# Shaping a minibinder against Ribonuclease VapC

The target is bacterial Ribonuclease VapC.

Target sequence: MMRVMLDTSAYSAFMRGHPELAHALQQADEIYLNAVIVGELLAGFMRGKYRKKNQLELQQFLASPRVSIVDINEETAERYAVILDALWKAGTPIPTNDIWIAASAMQHGCRLLSADAHYQKVGQIIVGHFEAS

Starting binder sequence: SEEEFLELLEQLLAALQKVIKALKAGNSEGAEAGLKEIKEILKEMFKVIESKEQAEDLKNALIALFVPDAPKKHVESFKKWVNGIFEIGVKEHN

Here is the predicted structure of the unmutated complex.
């Protein structure tokens, strides 16, 4: 079973037709987002020109049977603490939202698809890094 | 207008789901009917699209929303079909 998680950069690139992401999502058995990712997307839509269009497209994407939003809960928080401690010890801090996204990916055994190089510093997860065009 | 575009977009997304559902069920007649709906909706959308960029974004979104749900064997044929429609539609309405 192949599980992937999309951060904001991956969702946006996928919607623009990025071929590596199209291939990855077609191969995945389950596609995950968490509340942090969805919140970042919605906030970005509120500041852009195409708010309603972008909201409709996200609703359609989330309606897919393979797509789920996973909860941030106590198990997520436990993994957040492990990741944060490791980043502190390595001297390689990343933004707090990114730690929560990584913790969800760890909790659910997801490969995290992202254009953000920050995630490569998180040894507890498998990252599918791609170049944003 | 933006309101016309959004109304057509809602119809387009609904027709896309009809196609995907029919393809999953092996219902070729239902899938063909849904594809015809998509084509007719796109003809109306081309009348209100204001730029080549907007048309490209719409094409990419339509393909991207097909991929998560559709049977894998239909993905490449759907991409080719949509690309052909947009090549013709953009030329005729721009």
């Amino acid at each position: 079973m192949m599980r992937v998680m999309l951060d904001t950069s991956a969702y946006s690139a996928f919607m623009r037709g990025h071929p590596e992401l199209a291939h990855a999502l077609q191969q995945a058995d389950e596609i995950y987002l968490n509340a942090v990712i969805v919140g970042e997307l919605l906030a970005g839509f509120m500041r852009g020109k195409y708010r309603k269009k972008n909201q409709l497209e996200l609703q359609q994407f989330l309606a897919s049977p393979r797509v789920s939003i996973v909860d941030i809960n106590e198990e997520t928080a436990e993994r957040y603490a492990v990741i944060l401690d490791a980043l502190w010890k390595a001297g390689t801090p990343i933004p707090t939202n990114d730690i929560w996204i990584a913790a969800s990916a760890m909790q659910h055994g997801c490969r995290l698809l992202s254009a953000d190089a920050h995630y490569q510093k998180v040894g507890q997860i498998i990252v599918g890094h791609f170049e944003a065009s | 207008s933006e309101e016309e575009f959004l109304e057509l977009l809602e119809q387009l997304l609904a027709a896309l789901q009809k196609v995907i559902k029919a393809l999953k069920a092996g219902n070729s007649e239902g899938a063909e009917a849904g594809l015809k709906e998509i084509k007719e909706i796109l003809k109306e959308m081309f009348k209100v699209i204001e730029s080549k960029e907007q048309a490209e974004d719409l094409k990419n979104a339509l393909i991207a929303l097909f991929v998560p749900d559709a049977p894998k064997k239909h993905v490449e044929s759907f991409k080719k079909w949509v690309n052909g429609i947009f090549e013709i539609g953009v030329k005729e309405h721009n």

All structures and outcomes here are computed rather than measured, so read each effect on binding as a prediction.

## Binder helices 1 and 3 against the target's helices

Relative to the starting design, L9A makes the predicted interaction with the target far weaker. Binder Leu9, in helix 1, rests against target Lys53 and Leu56, and with alanine there the binder cannot be placed reliably. Alanine keeps only a methyl group, probably too short to reach the target leucine or the hydrocarbon stem of the lysine. The starting design remains the running best.

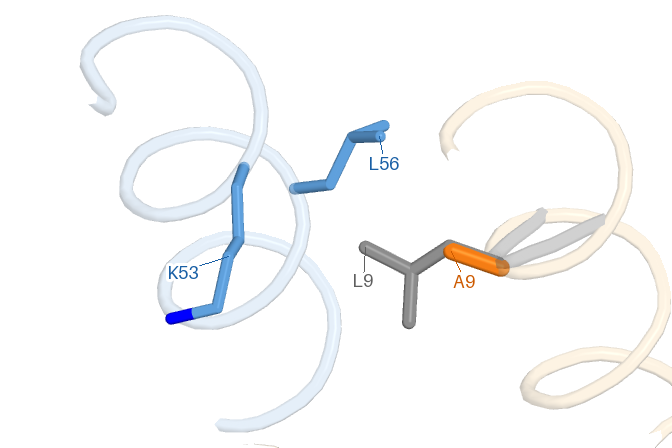
L9A overlaid on the earlier pose, with the old side chain in gray, the new one in orange, and target Lys53 and Leu56 in blue. Here and below, any dashes link polar atoms that lie close in one sampled model; the description keeps to bonds found in a majority of the models.

With N60D in place, the binder is predicted to fall far short of the running best. Binder Asn60, in helix 3, hydrogen bonds to the backbone of target Arg16 and lies against Arg16 and Gly17. The variant has no dependable bound model. Aspartate has nearly the same shape, but it is charged and cannot donate a hydrogen bond, and either difference could explain the loss.

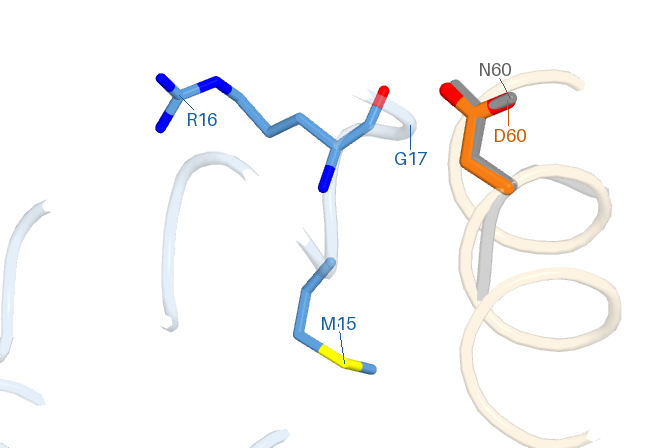
N60D overlaid on the earlier pose, beside target Met15, Arg16 and Gly17.

The computed effect of A64G+D69N+K72E on target engagement is a large reduction. In the running best, binder Ala64 contacts target Phe14 and Met15, binder Asp69 hydrogen bonds to target Ser64, and binder Lys72, in helix 4, meets target Gln26. The variant's placement is uncertain. Glycine can loosen a helix, and the other replacements alter charge, but their contributions cannot be separated.

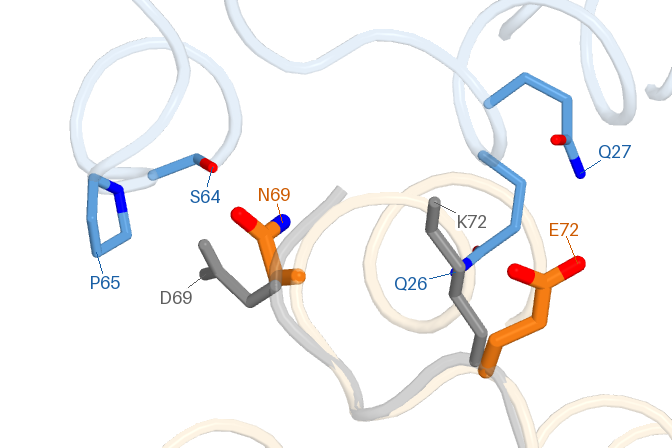
D69N and K72E overlaid on the earlier pose, with target Gln26, Gln27, Ser64 and Pro65.

Predicted binding after E10K is greatly reduced. Binder Glu10, in helix 1, leans on target Leu56, and the lysine variant yields no trustworthy complex. Lysine also has a hydrocarbon stem to offer a leucine, so this contact does not explain the result, though the charge reversal may matter.

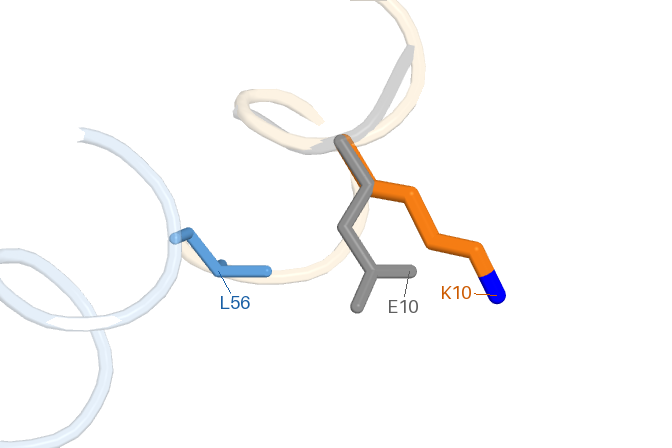
E10K overlaid on the earlier pose, next to target Leu56.

## Helix 3 over target Phe14 and Met15

Modelled binding with A64P worsens sharply. The methyl group of binder Ala64 sits against target Phe14 and Met15, whereas the proline variant finds no well-defined position. Proline lacks the backbone amide hydrogen that a helix uses for hydrogen bonding, so it may distort this stretch of helix 3.

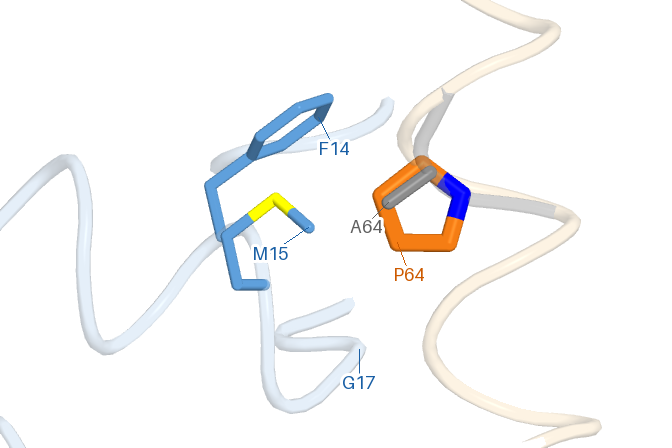
A64P with target Phe14, Met15 and Gly17.

Variant L65M shows a large loss in predicted affinity. Binder Leu65 nestles among target Met15, Gln60 and Phe61, and with methionine the bound arrangement becomes uncertain. Both side chains are hydrophobic and similar in size, which suggests that the site prefers leucine's branched shape to a more flexible chain.

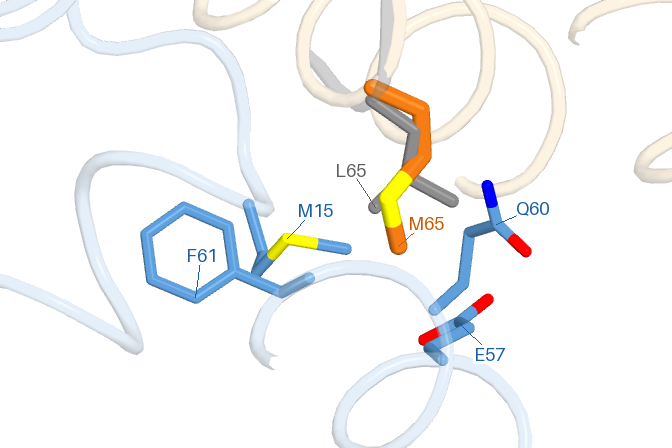
L65M with target Met15, Glu57, Gln60 and Phe61.

Relative to the running best, V67N makes the computed interaction much weaker. Binder Val67 touches target Phe14 and Gln26, while no contacts can be assigned with confidence to the asparagine. A polar amide is costly to take out of water and is probably a poor substitute for valine beside an aromatic ring.

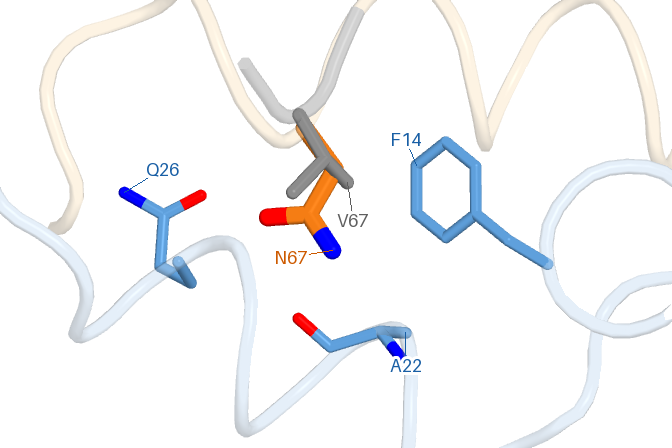
V67N overlaid on the earlier pose, with target Phe14, Ala22 and Gln26.

With E10D+A61Y+A64V in place, the binder is expected to underperform the running best by a wide margin. Beforehand, binder Glu10 meets target Leu56, binder Ala61 only grazes target Met15 and Glu57, and binder Ala64 lies against target Phe14 and Met15. Afterwards, no convincing complex emerges. Enlarging both alanines could crowd the interface, and aspartate has less reach than glutamate, but no single replacement can be blamed.

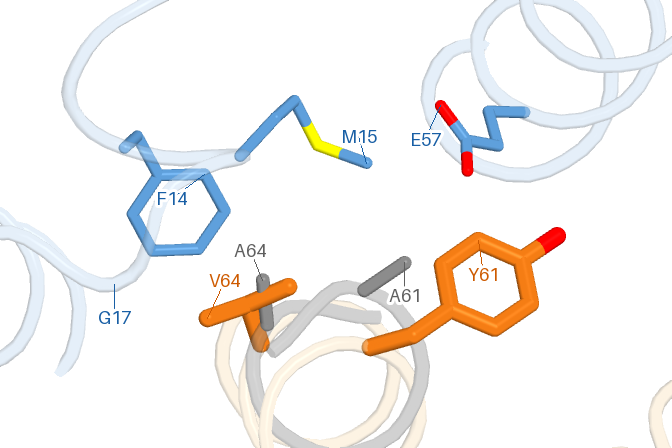
A61Y and A64V with target Phe14, Met15, Gly17 and Glu57.

The predicted effect of V67G is a steep drop in target engagement. Glycine removes the binder side chain that meets target Phe14 and Gln26, and the binder's position is left unresolved. Added backbone flexibility may contribute, but together with V67N, this result suggests that the site needs some nonpolar bulk. The starting design is still the running best.

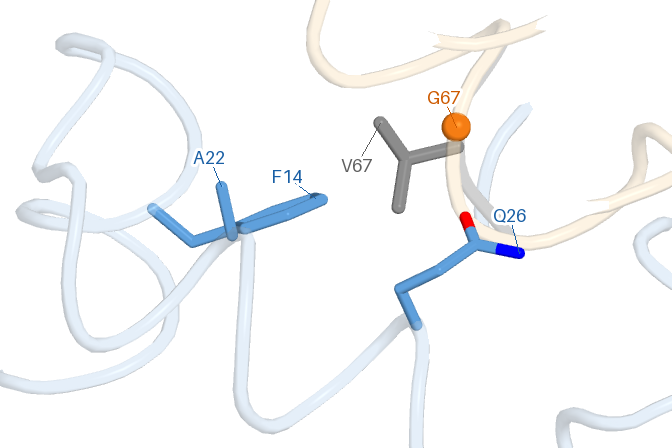
V67G overlaid on the earlier pose, with target Phe14, Ala22 and Gln26.

## Around target Gln60, Phe61 and the Ser64 loop

Predicted binding after D69M is greatly improved. Binder Asp69, in helix 3, hydrogen bonds to target Ser64. Methionine gives up that bond but lies against both Ser64 and Gln60 of the target. Nearby, binder Val67 gains contact with target Leu25, binder Lys72 reaches target Gln27, and binder Pro68 trades target Phe14 for Ser64. The gain may come from methionine's nonpolar reach, from this wider adjustment, or from both. D69M is carried forward into the running best.

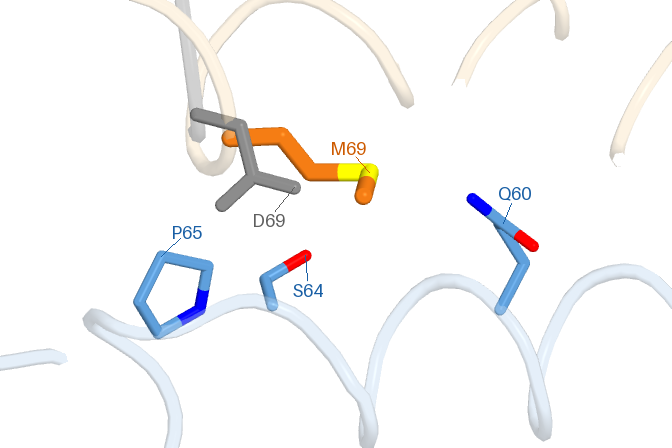
D69M with target Gln60, Ser64 and Pro65.

Modelled binding with L6W+P68N+M69E worsens severely. In the running best, binder Leu6 contacts target Lys52 and Lys53, and binder Met69 contacts target Gln60 and Ser64. Binder Pro68 touches target Phe61 and Ser64 and makes a backbone hydrogen bond to target Arg66. The variant cannot be positioned with any certainty. A bulky tryptophan in helix 1 and new polar groups in helix 3 are both plausible causes, and none of these replacements is kept.

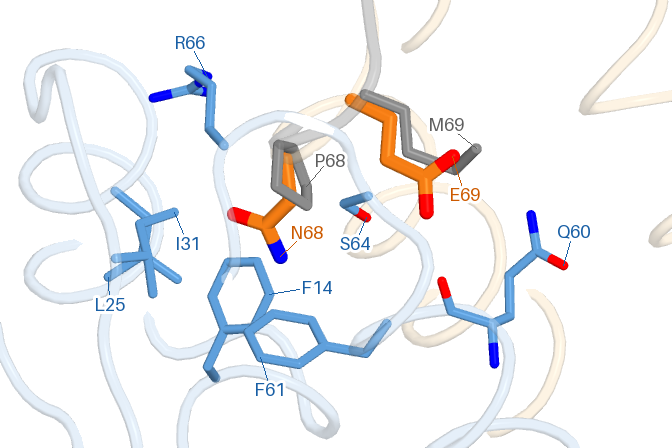
P68N and M69E overlaid on the earlier pose, with target residues including Phe14, Gln60, Phe61, Ser64 and Arg66.

Variant L65Y brings a large loss in computed affinity. The fit of binder Leu65 against target Met15, Gln60 and Phe61 gives way to an unreliable model of the complex. Tyrosine's rigid ring may be too large here. Since methionine also fares badly, the likely requirement is a particular shape as well as hydrophobic character, and Leu65 stays.

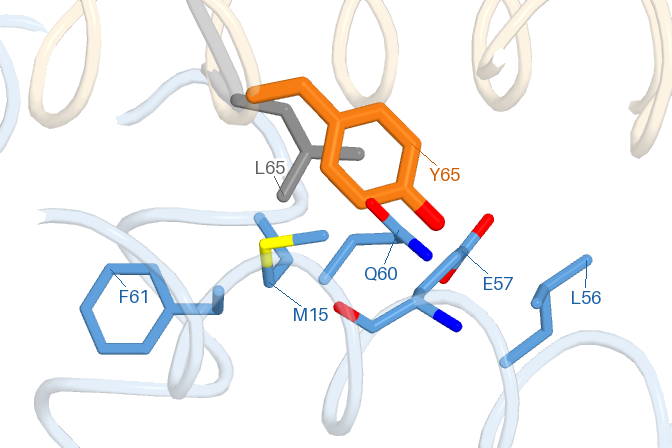
L65Y with target Met15, Leu56, Glu57, Gln60 and Phe61.

Relative to the running best, P68L makes the predicted interaction far stronger. Binder Leu68 keeps proline's contacts with target Phe61 and Ser64 and the backbone hydrogen bond to target Arg66, and it also reaches target Phe14. Elsewhere, binder Ala61 settles against target Glu57, and binder Asn60 loses touch with target Gly17. Binder Val67 shifts from target Leu25 to Ala22 and loses a backbone hydrogen bond of its own to target Arg66.

Leucine probably fills the space by the target's phenylalanines better than proline does, and it is also better suited to a helix. The running best now carries P68L+D69M.

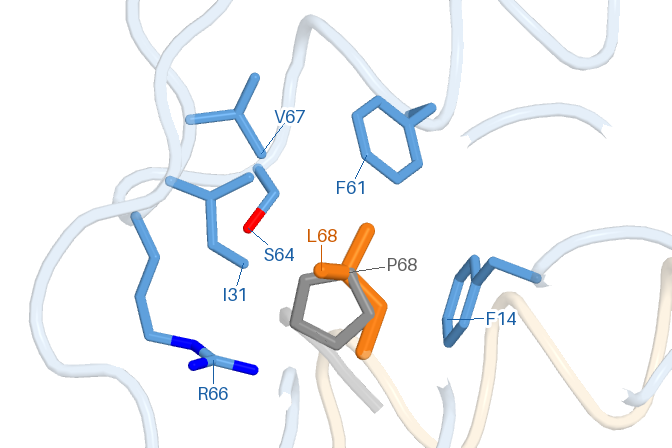
P68L with target Phe14, Ile31, Phe61, Ser64, Arg66 and Val67.

With L13Y+F66H+M69D in place, the binder is predicted to outbind the running best. In helix 1, binder Leu13 at this stage contacts only target Gln60, whereas Tyr13 spreads across target Leu56, Glu57 and Gln60. Binder position 66 makes no consistent contact as either phenylalanine or histidine. Binder Met69, by now touching only target Ser64, reverts to aspartate, which hydrogen bonds to Ser64 and forms a salt bridge with target Arg66.

That salt bridge is absent from the starting design, so aspartate's value may depend on neighbours such as binder Leu68. This could reconcile the result with the earlier gain from D69M, although no replacement here can be credited alone. All three pass into the running best.

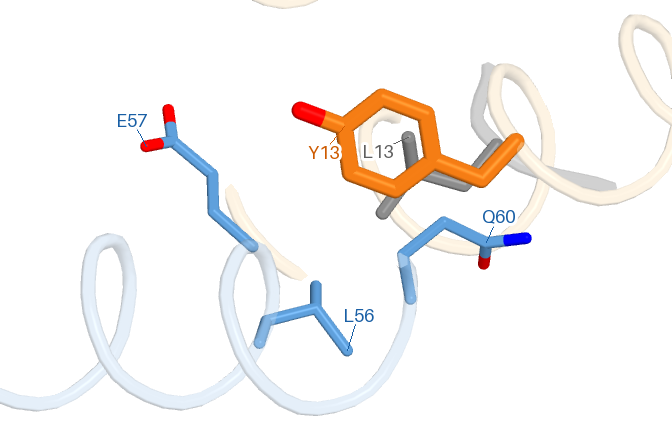
L13Y with target Leu56, Glu57 and Gln60.

## The target-facing side of helix 3

The computed effect of A64N on target engagement is a large reduction. Binder Ala64 fits against target Phe14 and Met15. Asparagine hydrogen bonds to the backbone of both and still rests on Phe14, but loses the close packing with Met15. The new bonds apparently do not repay the cost of fitting a larger, polar group into this spot. Ala64 is retained.

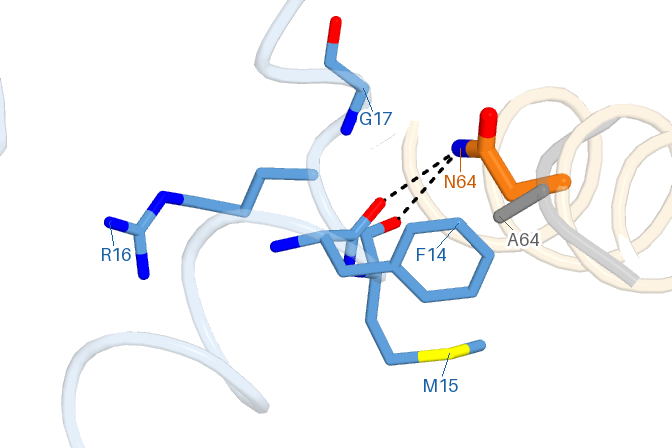
A64N with target Phe14, Met15, Arg16 and Gly17.

Predicted binding after D69T is reduced. Threonine still touches target Ser64, but it lacks binder Asp69's hydrogen bond to that residue and its salt bridge with target Arg66. Binder Leu68 gains a contact with target Val67, which seems not to compensate. Short and uncharged, threonine plausibly offers neither aspartate's charge pairing nor methionine's reach. Asp69 stays.

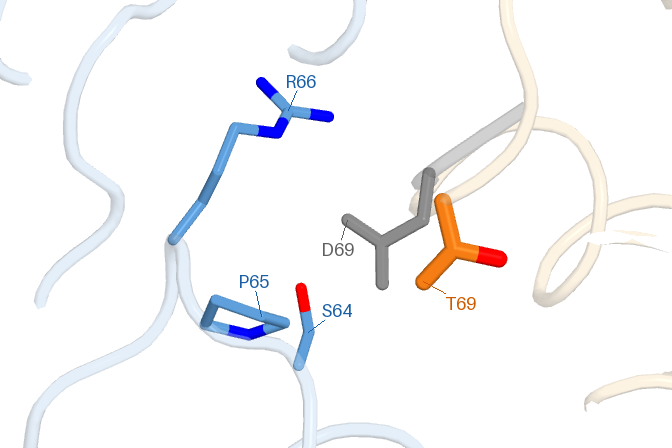
D69T with target Ser64, Pro65 and Arg66.

Modelled binding with A64S holds at about the level of the running best. The binder's new serine preserves alanine's contacts with target Phe14 and Met15 and adds a hydrogen bond to the Phe14 backbone. Serine is probably small enough to fit where asparagine struggles, and its bond may only offset the cost of removing a hydroxyl from water. The running best keeps alanine.

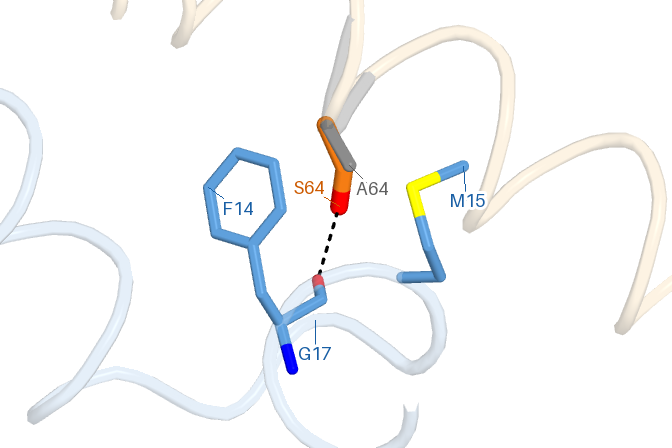
A64S with target Phe14, Met15 and Gly17.

## The whole interface

The best design overall carries L13Y+F66H+P68L relative to the start, with binder position 69 back at aspartate. It is predicted to bind far better than the starting design, and its interface is modelled with confidence.

Final binder sequence: SEEEFLELLEQLYAALQKVIKALKAGNSEGAEAGLKEIKEILKEMFKVIESKEQAEDLKNALIALHVLDAPKKHVESFKKWVNGIFEIGVKEHN

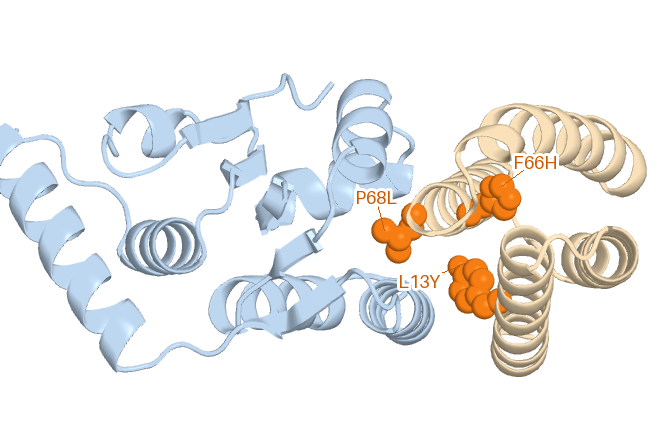
The final complex, with the target in pale blue, the binder in pale orange, and the side chains of L13Y, F66H and P68L as orange spheres.

The predictions favor a binder whose helix 3 covers target Phe14, Met15 and Phe61 with well-fitted nonpolar side chains: leucine at 65, valine at 67 and leucine at 68, the last supported by a large gain on its own. Binder position 64 is best kept small and compatible with a helix, as alanine or serine.

Around this patch, they favor binder Asn60 against the backbone of target Arg16 and, in the final setting, binder Asp69 pairing with target Ser64 and Arg66. Methionine does better than aspartate at 69 while proline occupies 68, so these positions are worth judging together. In helix 1, binder Phe5, Leu6, Leu9 and Glu10 cover target Lys52, Lys53 and Leu56. Binder Tyr13 extends that surface to target Glu57 and Gln60, though its separate contribution is unknown.

The predictions argue against trimming binder Leu9 or Val67, making 67 polar, or putting methionine or tyrosine at 65. They also disfavor lysine at 10, aspartate at 60, proline or asparagine at 64, and threonine at 69. Near target Phe14 and Met15, they favor a close fit over extra hydrogen bonds.